Interviewer: What surface does this nanobody cover?

Designer: Mostly strands, with neighbouring loops and a helix end, on a YopX protein domain-containing protein from Bacteroidota. All structures and binding effects here are predictions, so experiments might disagree.

Interviewer: The target sequence is: MSIDLTGKRVLRLTLSKKPFEVMVTGEKDFEHRKKGKWIESRLFDKKGNKRDYDLVLFFNGYGNDKPYFIVEYKGFEVYDKCVSLMSFYNGLTVDARIGDYIIQLGKILEIGNYDNRKHTSL

The starting nanobody, numbered sequentially rather than by antibody convention, is: EVQLLESGGGEVQPGGSLRLSCAASGFTISDYLMSWYRQAPGKQREWVSTITLTGITVYAESVKGRFTISRDNAKNTLYLQMSSLRAEDTAVYYCAAKHYPEKRPSSRIGVNGFYWGQGTLVTVKP

Structure prediction before any mutation:
């Protein structure tokens, strides 16, 4: 990891393979999470105020040397629209429901331990 | 005004090569996610390739190993180098740019932030 995270407020999240694949390209520039204690502890402090972050660090799975990327944090919101089904290049679908959390993302700043050439002949 | 102008399409024999260009104006392509899509007659538009702001390239399985996406930031131009062309590659090819808005409204989910070019026709003769 070449980017210096010292003094940065970093939200750390884990993704399965399909979400990671489309998010590392920027095609999916948000993270969808259903309500739950774990994600709420990351989004809200003990007083119920929204936490703020500078960056999001996404890992593909658990363990050492796993693929990752670092992206700008653009806040989160509670989804309040009718059901929205979205599809992405690798067959991932996202079914967003009222009350779900939508973490908004900005520019991708770094990608590591990821073979970005596995989709090309080189 | 954001504008995308594709060129380089034409007729080619099977196994041939073409290089598509997409000249961008009104924005800096290195700040955008850039993609190629294509639409064959009577079919839905399909994704071909993407290059991210950081230069990561990904390809649809149907074109992997035959197509190469690239960009020239100095010329503000996106490219698609196509080789080993097949009849099934016949389509109108579209350049697309994804906008990263500064505001954070929830309505953004389900709204595609892509700007589109007018397309360039590639015909691979049978």
């Amino acid at each position: 990891m070449s980017i210096d995270l010292t003094g940065k407020r970093v939200l750390r999240l884990t993704l399965s393979k399909k979400p990671f694949e489309v998010m590392v390209t920027g095609e999916k520039d948000f993270e969808h999470r259903k309500k739950g204690k774990w994600i709420e502890s990351r989004l809200f402090d003990k007083k119920g105020n929204k936490r703020d972050y500078d960056l999001v660090l996404f890992f593909n799975g658990y363990g050492n040397d796993k693929p990752y990327f670092i992206v700008e944090y653009k806040g989160f919101e509670v989804y309040d629209k009718c059901v929205s089904l979205m599809s992405f290049y690798n067959g991932l679908t996202v079914d967003a429901r009222i009350g779900d959390y939508i973490i908004q993302l900005g520019k991708i700043l770094e990608i590591g331990n990821y073979d970005n050439r596995k989709h090309t002949s080189l | 005004e954001v504008q995308l102008l594709e060129s380089g399409g034409g007729e080619v024999q099977p196994g041939g090569s073409l290089r598509l260009s997409c000249a961008a104006s009104g924005f800096t392509i290195s700040d955008y996610l850039m993609s190629w899509y294509r639409q064959a007659p009577g079919k839905q538009r399909e994704w071909v390739s993407t290059i991210t702001l950081t230069g990561i390239t990904v390809y649809a399985e149907s074109v992997k190993g035959r197509f190469t996406i690239s960009r020239d930031n100095a010329k503000n131009t996106l490219y698609l180098q196509m080789s080993s062309l097949r009849a099934e590659d016949t389509a109108v090819y579209y350049c697309a740019a994804k906008h990263y808005p500064e505001k954070r409204p929830s309505s953004r989910i389900g709204v595609n932030g892509f700007y589109w070019g007018q397309g360039t026709l590639v015909t691979v003769k049978p």

What does the binder substitution I56Y do to binding?

Designer: Positive, and strongly so in the prediction. In CDR2, isoleucine rests against target I111, while the larger tyrosine also reaches E110 and K118. The pose shifts and other contacts form, so the ring may be only part of the explanation. This becomes the parent sequence.

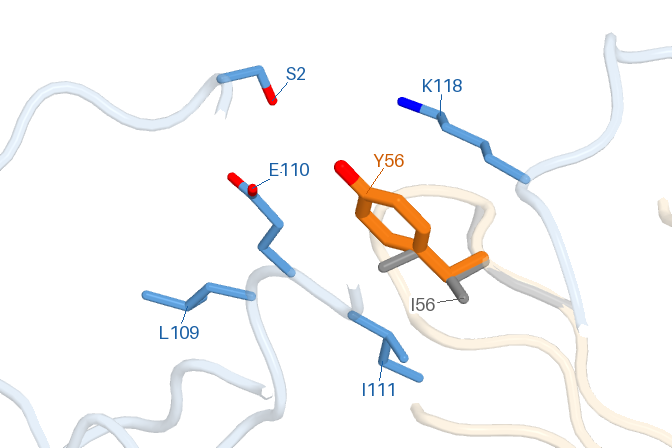
I56Y near target E110, I111 and K118, with the old side chain gray, the new one orange and target residues blue. These views use one predicted model apiece and draw its polar contacts as dashes; some don't hold up in repeat predictions, and the text doesn't count them.

Interviewer: True or false: L33I, T54S and Y56T together weaken binding.

Designer: True, predicted binding weakens. CDR1 residue 33 leaves target T25 and G26 for I108, serine loses the hydrogen bond to target L109's backbone, and threonine only grazes the surface. Lost packing is a plausible cause.

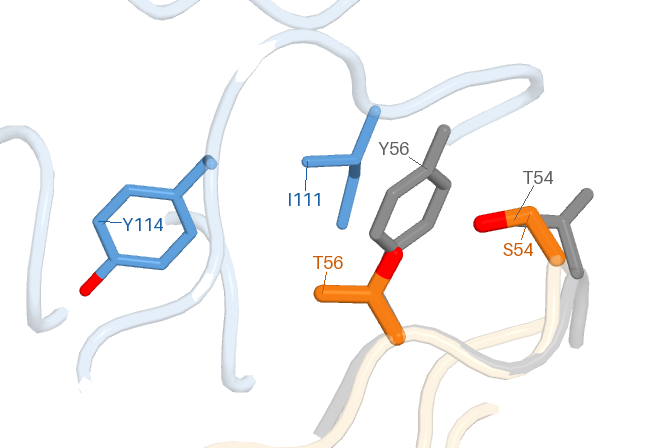
Y56T and T54S near target I111 and Y114.

Interviewer: What is expected of R104N relative to the parent sequence?

Designer: Likely comparable binding. This CDR3 arginine bonds with target D29, Q104 and L105, whereas asparagine just brushes target K74. Those bonds seem dispensable, but ties leave the parent sequence unchanged.

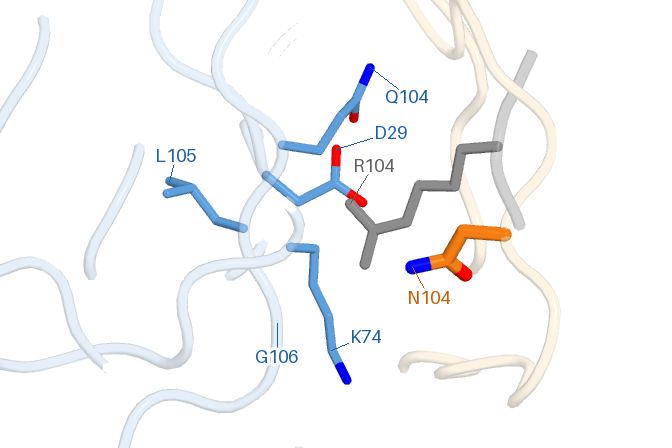
R104N near target D29, K74 and Q104.

Interviewer: Does L53Q push affinity up or down?

Designer: Up, by a large predicted margin. Both CDR2 side chains lie against target K107, so the contacts don't explain it, though a polar amide may suit that charged neighbour better. Q53 is carried forward.

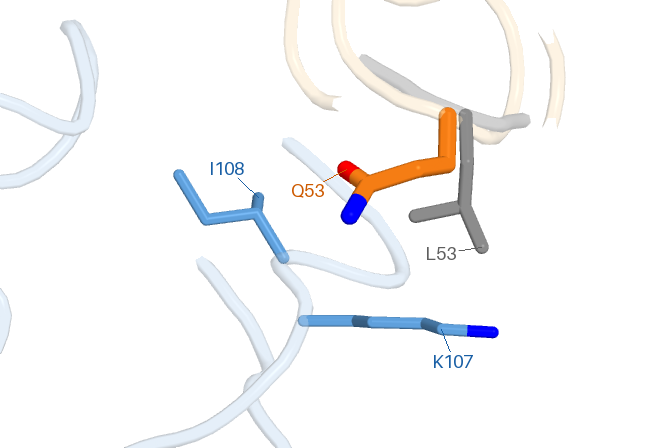
L53Q near target K107 and I108.

Interviewer: Does the mutant with L33I, G55D and Y56F retain less affinity?

Designer: Yes, far less, as modelled. Isoleucine loosens contact with target T25 and G26, aspartate keeps the backbone bond to target H119, and phenylalanine preserves most of tyrosine's packing. L33I appears in both weaker mutants, making it a suspect, but it isn't isolated.

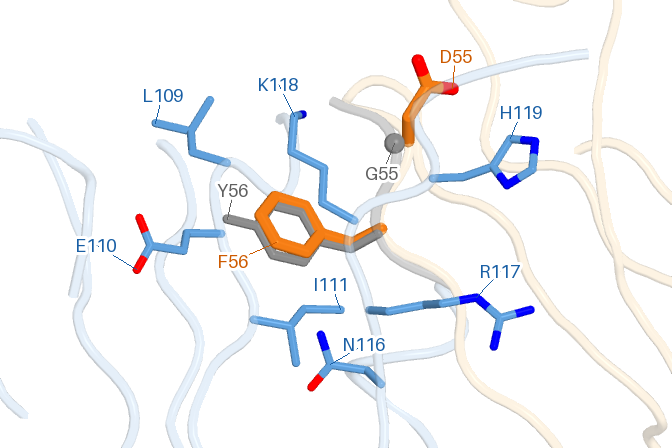
Y56F and G55D near target E110, I111, K118 and H119.

Interviewer: What is the effect of Q53E?

Designer: Neutral, by prediction. Glutamate sits against target K107 as glutamine does, and its charge brings no evident benefit.

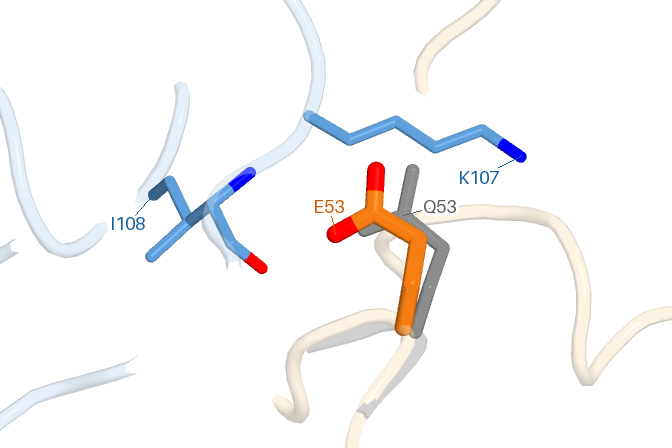
Q53E near target K107 and I108.

Interviewer: True or false: V58Y weakens binding.

Designer: True, it is predicted to be much weaker. This CDR2 valine nestles against target V24 and Y114. Tyrosine adds target I111, N116 and a hydrogen bond to V24's backbone, yet perhaps its bulk fits poorly.

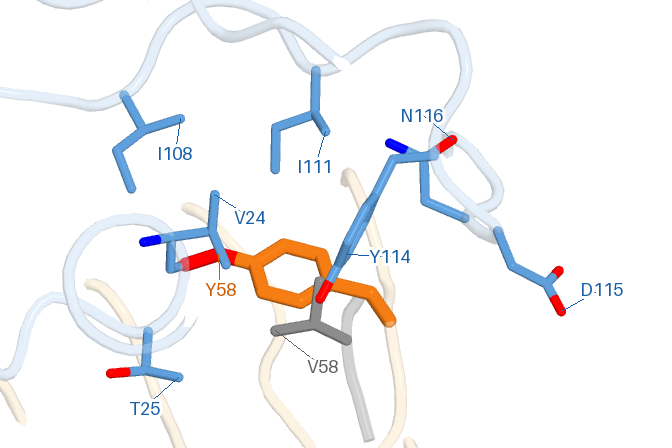
V58Y near target V24, I111, Y114 and N116.

Interviewer: What is the expected outcome of S107A?

Designer: Probably similar to the parent sequence. In CDR3, serine skims target K81, while alanine meets target I102 and bonds to E77 through its own backbone, without apparent gain.

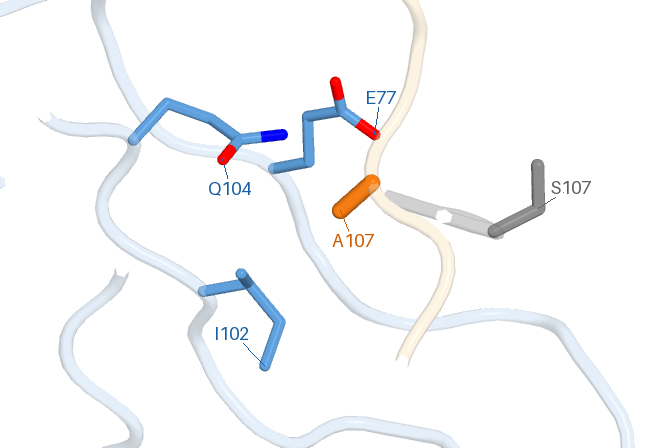
S107A near target E77 and I102.

Interviewer: Would you say R104H moves affinity up or down?

Designer: Neither, the prediction suggests. A salt bridge to target D29 gives way to packing against target Q104, again implying that arginine is optional.

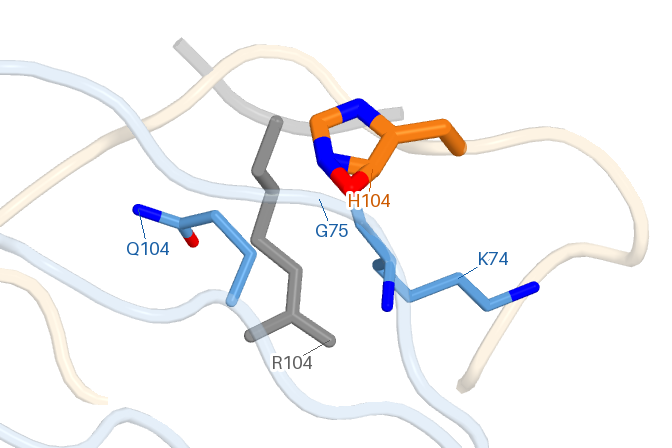
R104H near target K74 and Q104.

Interviewer: Does the T57K mutant hold less affinity?

Designer: No, its computed affinity is about the same. This CDR2 position loses its hydrogen bonds to target R117 but still leans on H119, which may suffice.

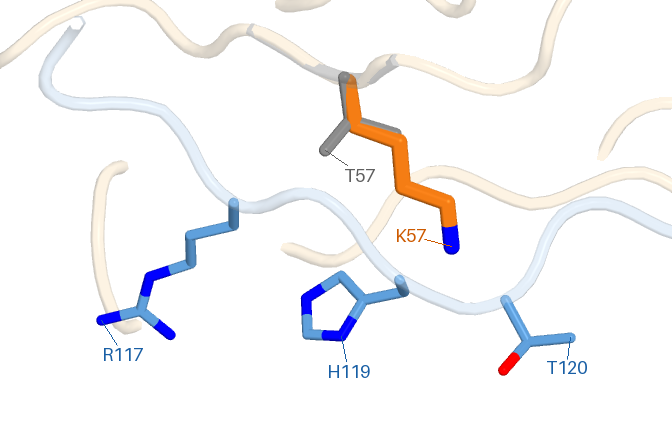
T57K near target R117 and H119.

Interviewer: Briefly, what is the effect of T57L, K98T and Y100E together?

Designer: Strongly negative, in the prediction. In the parent sequence, T57 bonds to target R117, K98 to target G26 and D29, and Y100 lies against target G106 and K107. The mutant cannot be placed reliably, so its contacts are unknown. Making CDR3 more negative near target D29 may contribute.

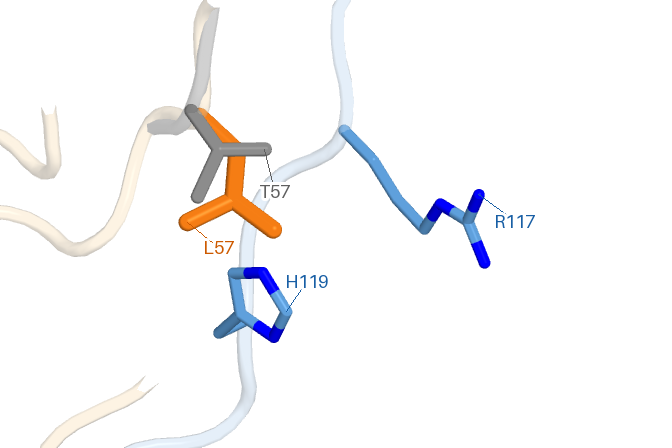
T57L, overlaid on the parent sequence's pose, near target R117 and H119.

Interviewer: True or false: combining T54E, S106L and S107A weakens binding.

Designer: False, predicted binding strengthens. Glutamate trades a hydrogen bond to target L109 for a salt bridge with target K107. Leucine gives up serine's bond to target E77 but spreads across E77, Y79, K81 and I102. Alanine, like serine, skims target K81. Since S107A alone is neutral, the other two probably matter more. All three enter the parent sequence.

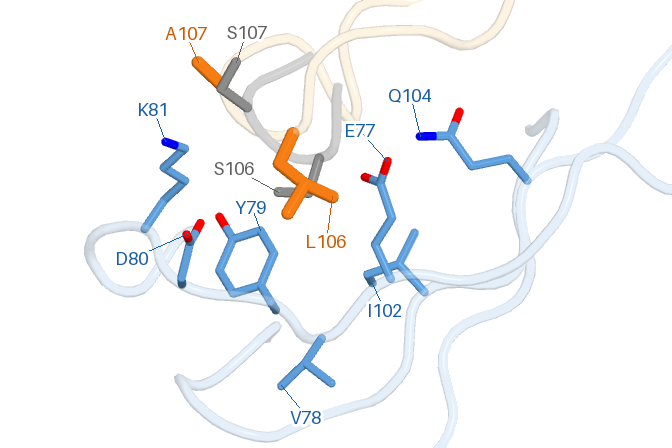
S106L and S107A near target E77, Y79, K81 and I102.

Interviewer: How is I109T expected to compare?

Designer: Likely on a par. The CDR3 isoleucine touches target F30, M86 and I102, and threonine keeps only F30. New hydrogen bonds from binder R71 and R104 may compensate.

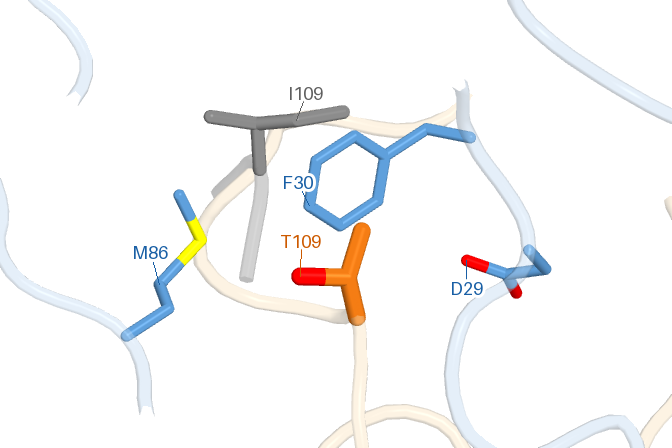
I109T near target F30 and M86.

Interviewer: Does H99N raise or lower affinity?

Designer: Neither, as modelled. At this CDR3 position, neither side chain makes lasting contact with the target.

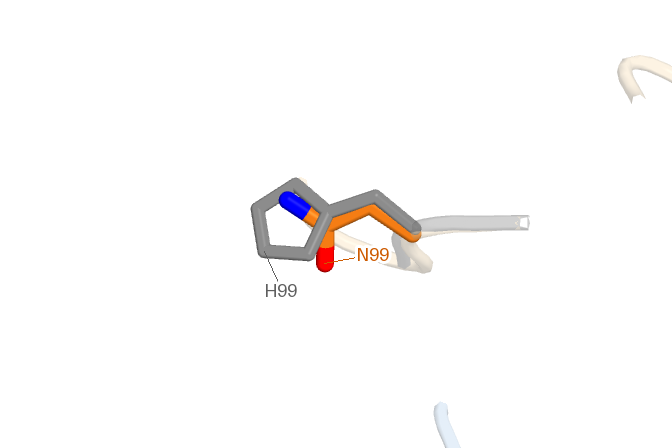
H99N, with no target residue close enough to draw.

Interviewer: Does the mutant with S35N, Y56Q and K103V keep less affinity?

Designer: No, about the same is predicted. Asparagine turns a glancing CDR1 contact with target T25 into a hydrogen bond. Glutamine loses target K118 but keeps E110 and I111, bonding to the latter's backbone. Valine forfeits the salt bridge to target E77. Gains and losses may cancel.

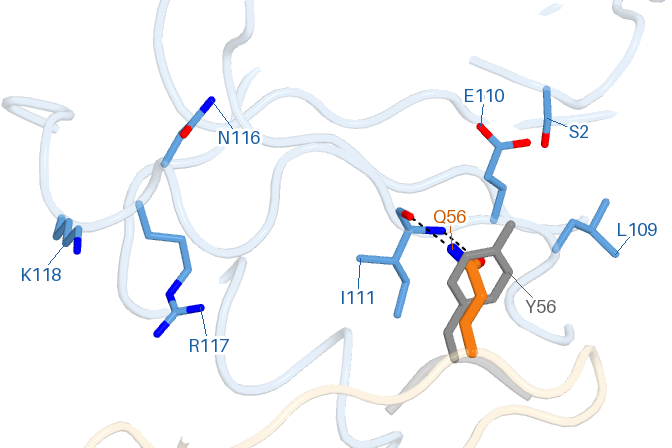
Y56Q near target E110, I111 and K118.

Interviewer: A verdict on the effect of G110L?

Designer: Neutral, as computed. Where this CDR3 glycine hardly reaches target M86, leucine covers F30, Y79 and M86. Binder I109 loses that methionine, so the packing may simply be redistributed.

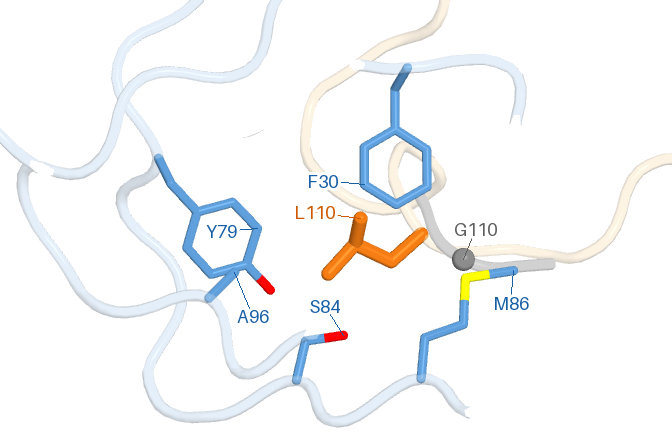
G110L near target F30, Y79 and M86.

Interviewer: True or false: G55Y, Y56L and Y100Q make a weaker binder.

Designer: True, according to the prediction. Position 55 loses its backbone bond to target H119, leucine shifts from target K118 toward I108 and L109, and glutamine scarcely reaches target D29, G106 and K107, where tyrosine rests. Any of these could contribute.

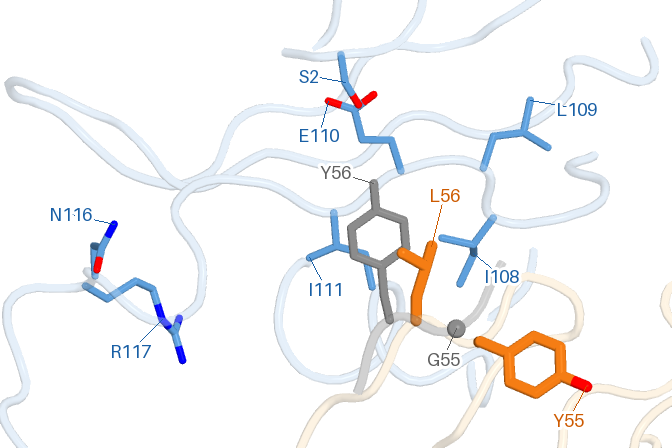
Y56L and G55Y near target I108, L109, E110 and I111.

Interviewer: What is the expectation for G55D alone?

Designer: Likely comparable binding, although the backbone bond to target H119 disappears, as does binder E54's salt bridge. Neither seems essential. This points toward L33I or Y56F in the earlier mutant containing G55D, though the parent sequence differs.

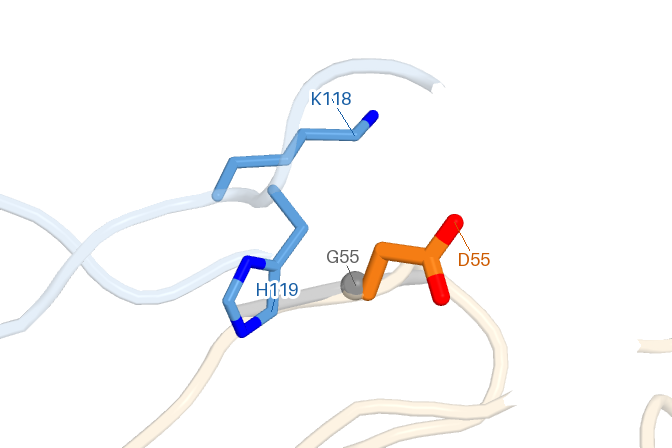
G55D near target K118 and H119.

Interviewer: Which design ranks best overall?

Designer: The one carrying L53Q, T54E, I56Y, S106L and S107A, with a confidently modelled interface and far better predicted binding than the start.

Its sequence is: EVQLLESGGGEVQPGGSLRLSCAASGFTISDYLMSWYRQAPGKQREWVSTITQEGYTVYAESVKGRFTISRDNAKNTLYLQMSSLRAEDTAVYYCAAKHYPEKRPLARIGVNGFYWGQGTLVTVKP

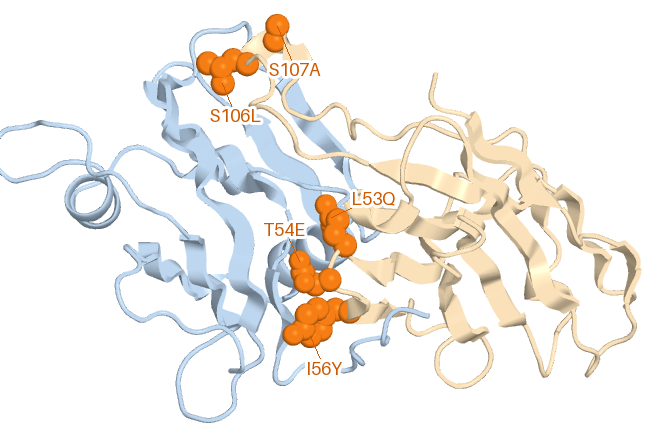
The final complex, with the target pale blue, the binder pale orange and side chains that differ from the start as orange spheres.

Interviewer: What does this target want from a binder?

Designer: The clearest preferences are in CDR2. The predictions favor glutamine or glutamate at 53 beside target K107, tyrosine at 56 across target E110, I111 and K118, and compact valine at 58. Glutamine at 56 is tolerated in one combination.

With less certainty, because they change in groups, the predictions favor binder E54 near target K107, hydrophobic L106 against target Y79 and I102, and keeping binder L33, positive K98 and aromatic Y100. Binder positions 99, 104, 109 and 110 tolerate the substitutions tried.

They disfavor tyrosine at 58, the combinations containing L33I, and those replacing Y100 along with other interface residues. Extra contacts alone do not reliably improve predicted binding.